# Side-chain substitutions in a minibinder against a peptidylprolyl isomerase

A helix-borne tyrosine is the landmark of this site on the target, a peptidylprolyl isomerase, where aromatic and aliphatic residues are bordered by loops carrying acidic side chains. The binder is a 69-residue protein of three helices. All structures are computed, and the effect of each substitution is inferred from a model's assessment of the interface rather than measured.

Target sequence: MSDIIEDNKYVELSYKIIDEKTGDVLTGVEYPLGYVHGINEVLSEEVEAQLQGRRAGETIEVPFSGTQIYGPRDESLVFTDLIENVPEEYREIGMTIVMENEKGEAKNFIVTRMDDKTLTVDGNNPLCGRELLFVIEILSVRDATDEEIEAGGPIDDEGPDVLKGPAINDIH

Starting binder: FRKRFKDDKELLRAFFKEMKRFRRALRKAKDKEEVERIKREFREIIEEYANQAKTVKMQIFLYALIALL

In silico complex, binder last:
């Protein structure tokens, strides 16, 4: 019988984020991410409460509202232009273009759509206007070591940490 | 006063230093009010970094991380 998640357990989990309306998977991690449960209060109380008492092999879903946190989409931040008006170095989906407003304030816009004739950029927070779901799979639960408790999480600066998420592969 | 990063790799390494600072501050927190202040400050840092991210992937990661805290 595997350990349950409770205070001073070292927990490894993976997660993905799904847009509930479209079913799109926005990001996710298939490999273990670690944290120490019940100390330092790193994860929100809601998330830790949902994890409390769970075992390896369980999957939980935690909803969160991009609209509540970041507001609705602002369509005035979405621009489409003829592709010939866009420098060639920016003609790639996912590319960031820095644009300035009339006051000289810079803002990042991301290329979200492109075809033979047009290119679209979007200045919205990618989560705004979305109703979202953390789908969390619990991969392992064990007693945390004294060093992990002292650190409040993984002791290896380069190792998996729940705070690093999908970005951990980008370091290496 | 705010850092600007040339790419997401540089951004991420700076972010991991902030993450270490955050964990250290949480270990020293004396009560729940101080924990919430430290979390609020860290969410502000994450938002600053997300606004400078060069890829949608990095933006989604950072904005979603705010929701986990």
């Amino acid at each position: 019988m595997s350990d349950i998640i409770e205070d001073n357990k070292y927990v490894e989990l993976s997660y993905k984020i799904i847009d509930e309306k479209t079913g799109d998977v926005l990001t996710g991690v298939e490999y273990p991410l670690g944290y120490v449960h019940g100390i330092n209060e790193v994860l929100s109380e809601e998330v830790e409460a949902q994890l409390q008492g769970r075992r390896a092999g369980e999957t939980i879903e935690v909803p969160f509202s991009g609209t509540q946190i970041y507001g609705p989409r602002d369509e005035s931040l979405v621009f489409t232009d003829l592709i010939e008006n866009v420098p060639e170095e920016y003609r790639e989906i996912g590319m960031t273009i820095v644009m300035e407003n009339e006051k000289g304030e810079a803002k990042n816009f991301i290329v979200t759509r492109m075809d033979d004739k047009t290119l679209t950029v979007d200045g919205n927070n990618p989560l705004c206007g979305r109703e979202l779901l953390f789908v969390i799979e619990i991969l392992s639960v064990r007693d945390a070591t004294d060093e992990e408790i002292e650190a409040g999480g993984p002791i290896d600066d380069e190792g998996p940490d729940v705070l690093k998420g999908p970005a951990i592969n980008d370091i290496h | 006063f705010r850092k600007r990063f040339k790419d997401d790799k540089e951004l991420l390494r700076a972010f991991f230093k902030e993450m270490k600072r955050f964990r250290r501050a949480l270990r020293k927190a004396k009560d729940k009010e101080e924990v919430e202040r430290i979390k609020r400050e860290f969410r502000e840092i994450i938002e600053e970094y997300a606004n400078q991210a060069k890829t949608v992937k990095m933006q989604i990661f950072l904005y979603a991380l705010i929701a986990l805290l």

Each design is built on and compared with the reference, the best binder up to that point, which is initially the starting sequence.

## 1. I60F+A67M

The helix 3 pair I60F+A67M ranks worse and is discarded. Binder F60 keeps the isoleucine's contacts with target L26, P126 and L127 but trades T27 for R130. Binder M67 reaches beyond target F64 and F134 to I69, Y70 and L132, while helix 1 loses some contacts. Neither substitution can be blamed alone.

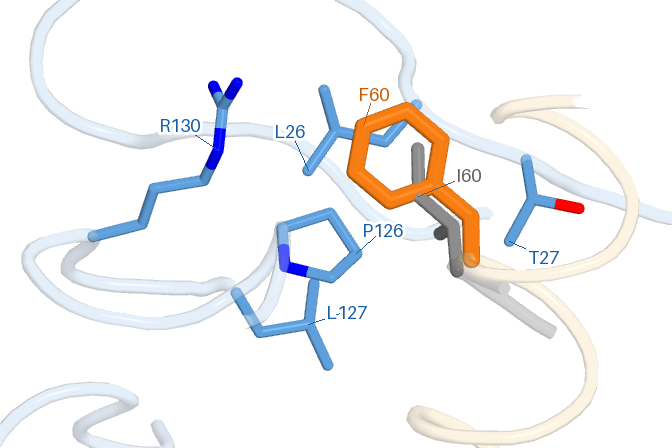
I60F beside target L26, T27, P126, L127 and R130, with the old side chain gray, the new one orange and target residues blue. Each close-up shows one of several predicted models, with close polar atoms joined by dashes; a bond that most other predictions lack is treated as absent in the text.

## 2. R27N

R27N, in helix 1, is predicted to be tolerated, and the reference stands. The arginine rests against target A151 and hydrogen-bonds to its backbone, whereas asparagine bonds to the backbone of neighboring E150. One interaction plausibly compensates for the other.

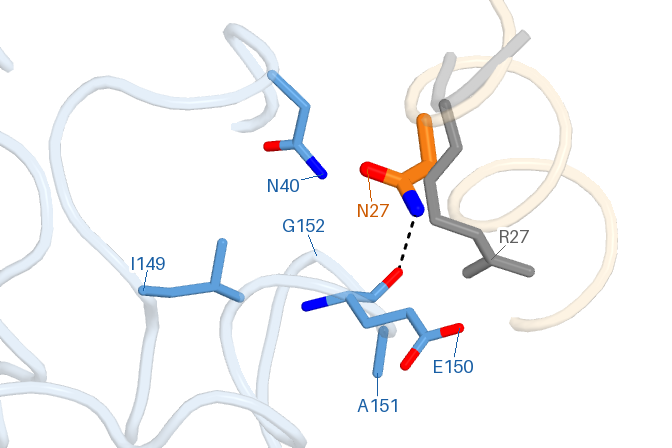
R27N with target N40, I149, E150, A151 and G152.

## 3. F16M

F16M comes out level in the prediction and is not adopted. At this helix 1 position, methionine still meets target K164 but no longer reaches I171, suggesting that the aromatic ring is dispensable in this pose.

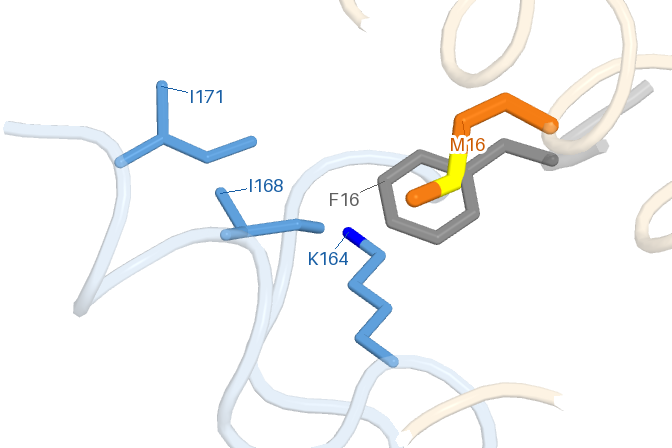
F16M with target K164, I168 and I171.

## 4. Q52K+Y63K+A67P

Q52K+Y63K+A67P is predicted to be damaging and is dropped. Binder position 52, in helix 2, gives up a marginal contact with target N108. In helix 3, K63 keeps a backbone hydrogen bond to target Y70 but loses the tyrosine's packing against Y70 and L127, and P67 exchanges target F134 for I69. Lost aromatic packing and proline's tendency to disrupt helices are both plausible causes.

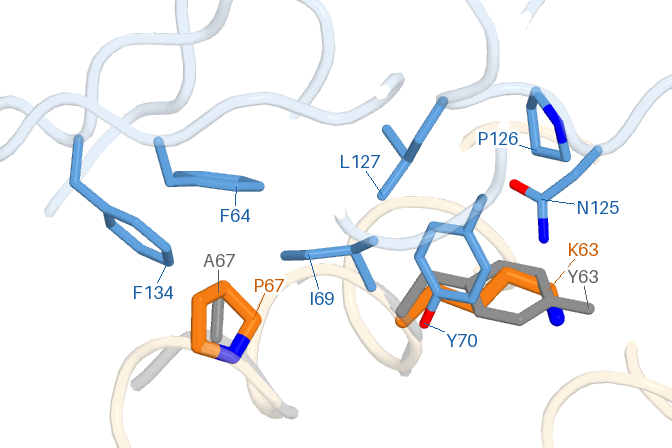
Y63K and A67P with target F64, I69, Y70, N125, P126, L127 and F134.

## 5. R23L

R23L comes out ahead in the prediction and becomes the reference. The helix 1 arginine forms a salt bridge with target D161, bonds to the G152 backbone and touches L163. Leucine instead lies against target V42 and G152, and the pose shifts: binder F16 moves from target K164 to P160, while binder K20 and R24 gain hydrogen bonds to the backbones of target D156 and A151, respectively. A nonpolar side chain suits a valine neighbor, although the benefit may come from the wider rearrangement.

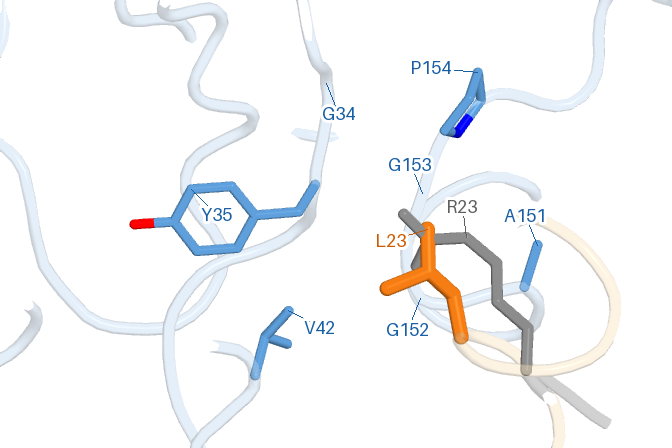
R23L with target Y35, V42, A151, G152 and P154.

## 6. N51T

With N51T, in helix 2, the ranking is essentially unchanged, so asparagine stays. Both residues hydrogen-bond to target N108 through their own backbone, which probably explains why the side chain matters little.

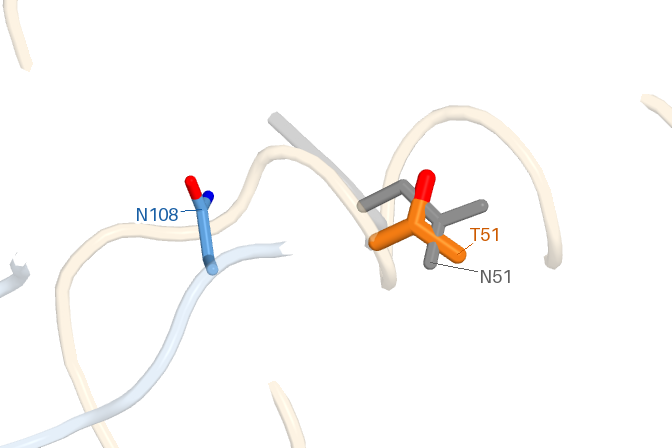
N51T beside target N108.

## 7. V56I

V56I is predicted to be tolerated but is not carried forward. In helix 3, valine contacts target I110 and I171. Isoleucine keeps I110, exchanges I171 for G94 and P126, and forms a main-chain hydrogen bond with target G94. These changes bring no evident net benefit.

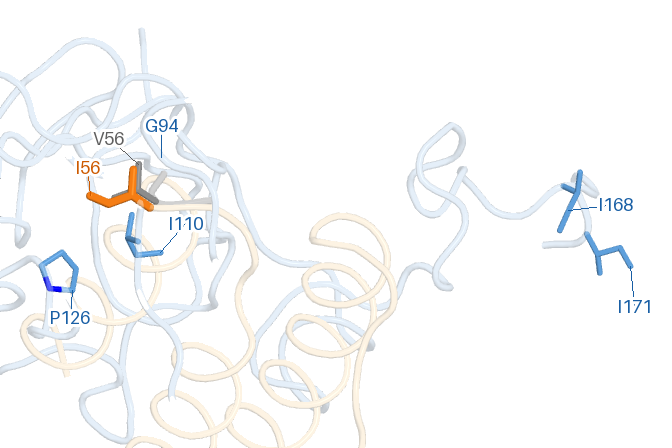
V56I with target G94, I110, P126 and I171.

## 8. N51Q

N51Q ranks alongside the reference, which is retained. The backbone hydrogen bond to target N108 persists, as it does with threonine, so the longer amide appears to add nothing useful.

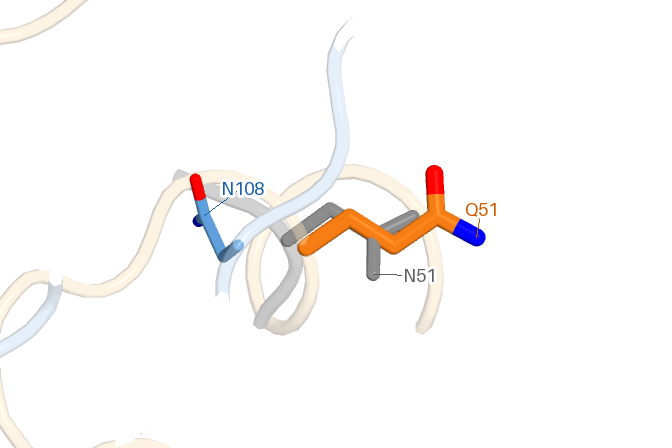
N51Q beside target N108.

## 9. F16L+L23V

F16L+L23V comes out behind in the prediction and is set aside. Binder F16 contacts target L33 and P160, whereas L16 finds no consistent partner. Binder V23 keeps target V42 but loses G152. The pose shifts, and helix 1 loses its hydrogen bonds to target D156 and A151. Shrinking both side chains together may leave this helix poorly supported.

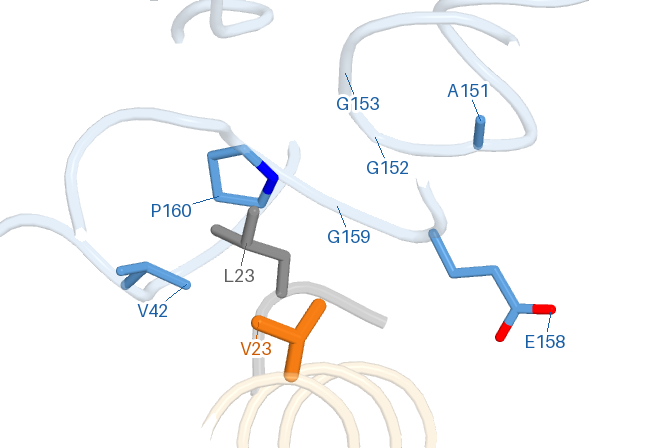
L23V with target V42, A151, G152 and P160.

## 10. F61W

F61W ranks far worse, and phenylalanine is kept. In the reference, this helix 3 ring lies among target Y15, Y31 and L33. Tryptophan still touches and hydrogen-bonds to Y15 but replaces Y31 and L33 with V29 and P166, and binder F16 loses target P160. The larger indole probably fails to fit the space that phenylalanine occupies.

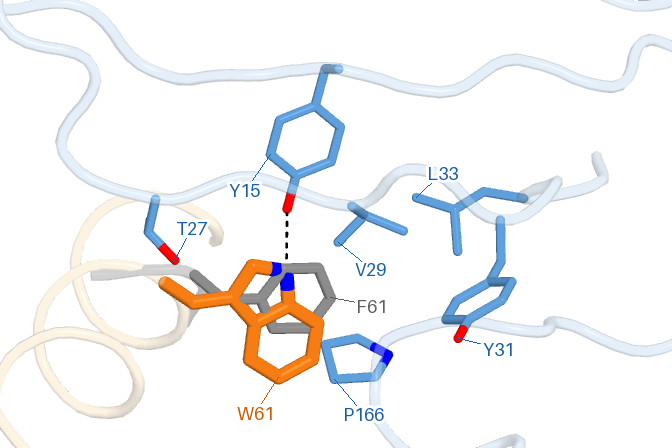
F61W with target Y15, V29, Y31, L33 and P166.

## 11. L68R

L68R is predicted to be damaging and is not retained. At the end of helix 3, leucine contacts target Y15 and F134. Arginine keeps F134 and the main-chain bond with target S44, adding a further hydrogen bond to S44 and a salt bridge with E46. However, it loses Y15, and binder A64 and A67 both part from target F134. The polar gains apparently do not repay the disturbed hydrophobic packing.

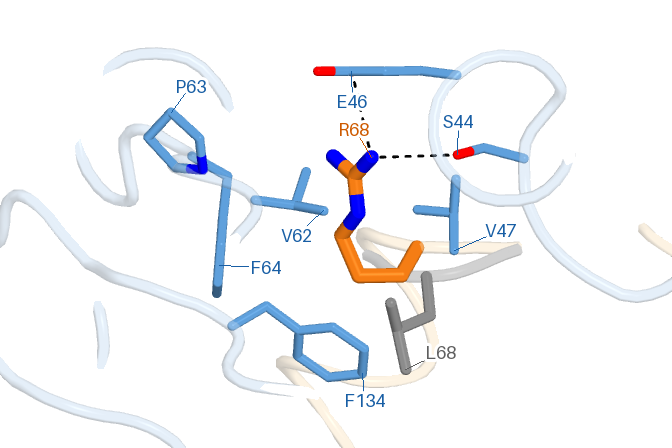
L68R with target S44, E46, V47, F64 and F134.

## 12. L26V+V56E

L26V+V56E ranks better and becomes the reference. Binder V26, in helix 1, keeps the leucine's contact with target V42 and its backbone bond to N40, and now also rests against N40. Binder E56 retains target I110 but loses I171, and nearby binder K54 gains a main-chain bond with target T96. The glutamate forms no salt bridge with the target, and the contacts do not reveal which substitution is responsible.

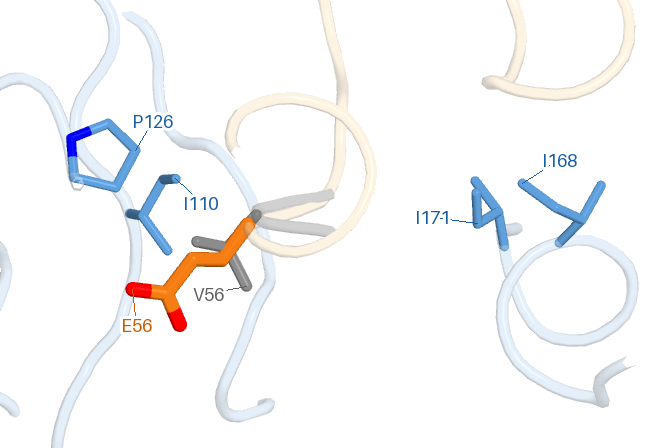
V56E with target I110, P126, I168 and I171.

## 13. V26H+F61L

The prediction places V26H+F61L behind the reference, and both substitutions are dropped. Binder H26 adds hydrogen bonds to the backbone of target N40, E41 and V42, although binder L23 loses V42. Binder L61 keeps target Y15 and V29 but trades Y31 and L33 for T27 and G28, and loses its backbone bond to Y15. The loss of Y31 and L33 echoes F61W and may implicate position 61, but the histidine could also contribute.

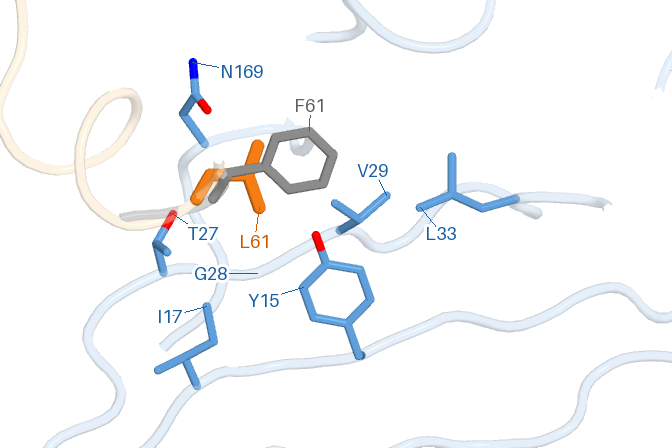
F61L with target Y15, T27, G28, V29 and L33.

## 14. K20R+Q59M+A64G

K20R+Q59M+A64G is predicted to be advantageous, and all three substitutions enter the reference. Binder R20 lies along target P154 and D156, replacing the lysine's hydrogen bond to D156 and salt bridge with D157. Binder M59 meets target I110 and P126 as glutamine does, and may better match their nonpolar character. Binder G64 only grazes target Y15, I17 and F134, against which alanine sits closely. Elsewhere, binder R13 gains a hydrogen bond to the target L163 backbone. No single substitution can be credited.

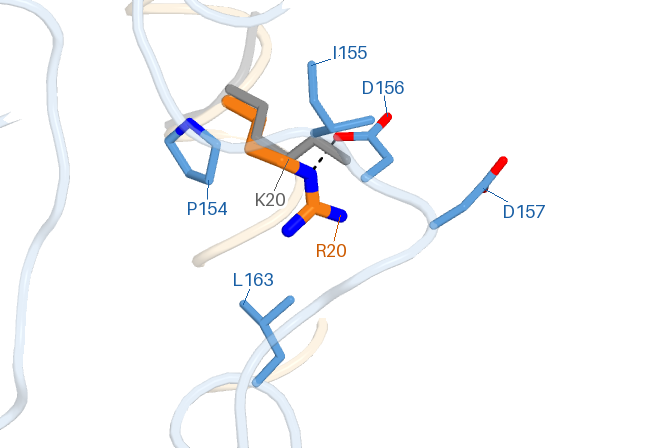
K20R with target P154, D156, D157 and L163.

## 15. L65F

L65F comes out even in the prediction, leaving the reference in place. This helix 3 residue keeps its backbone bond to target Y15, and the new ring adds packing against Y15 and L33. Losses elsewhere, including the contact between binder I66 and target Y70, may offset that gain.

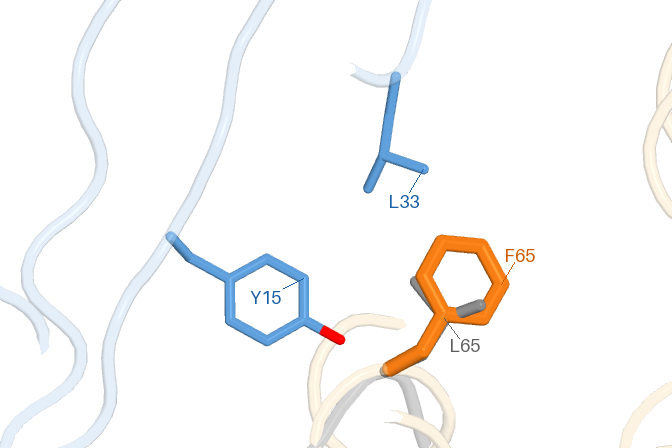
L65F with target Y15 and L33.

## 16. R20A+A67L

R20A+A67L is predicted to be tolerated and is not adopted. Binder A20 touches target D157 in place of P154 and D156, while L67 adds target I69 and Y70 to the alanine's F64 and F134. Both substitutions may be neutral, or their effects may cancel.

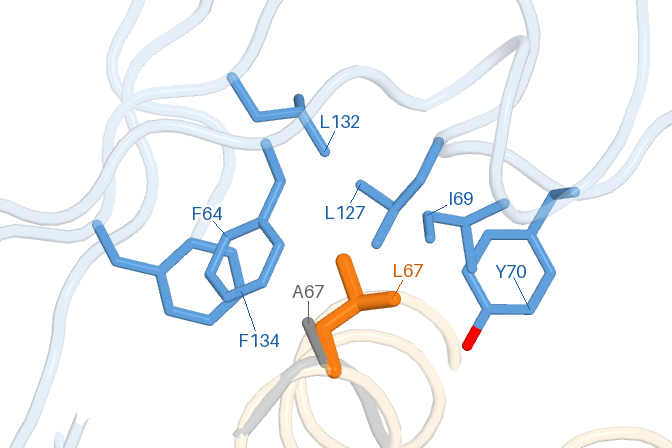
A67L with target F64, I69, Y70 and F134.

## Final design

Design 14 is the best overall, differing from the start by K20R+R23L+L26V+V56E+Q59M+A64G. It ranks far better than the starting binder, and its interface is predicted with confidence.

Final sequence: FRKRFKDDKELLRAFFKEMRRFLRAVRKAKDKEEVERIKREFREIIEEYANQAKTEKMMIFLYGLIALL

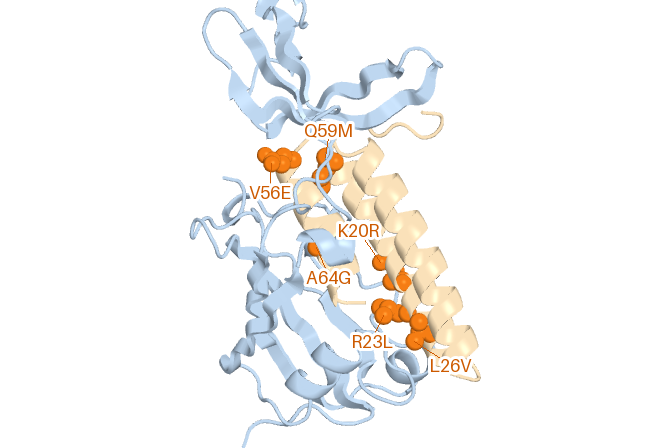
The final complex, with the target pale blue, the binder pale orange and side chains that differ from the start as orange spheres.

## What the predictions favor

The predictions favor a largely hydrophobic helix 3 with side chains of matched size. Binder F61 fits among target Y15, Y31 and L33, and binder L68 meets target Y15, F64 and F134. Binder I60, against target P126 and L127, and Y63, against target Y70, also seem worth keeping, although their replacements come only in combination with other substitutions.

On helix 1, the clearest preference is for leucine over arginine at position 23, beside target V42, with F16 contacting target L33 and L163 in the final pose. Binder V26 and E56 are favored as a pair, and R20, M59 and G64 as a group. Position 51, which engages target N108 through its backbone, accepts other neutral polar residues, and position 65 accepts leucine or phenylalanine.

The predictions disfavor tryptophan at binder position 61 and arginine at 68. Less directly, they argue against leucine at 61, proline within helix 3, and shrinking positions 16 and 23 together. Extra hydrogen bonds or salt bridges appear not to help when they displace packing against the target's aromatic residues.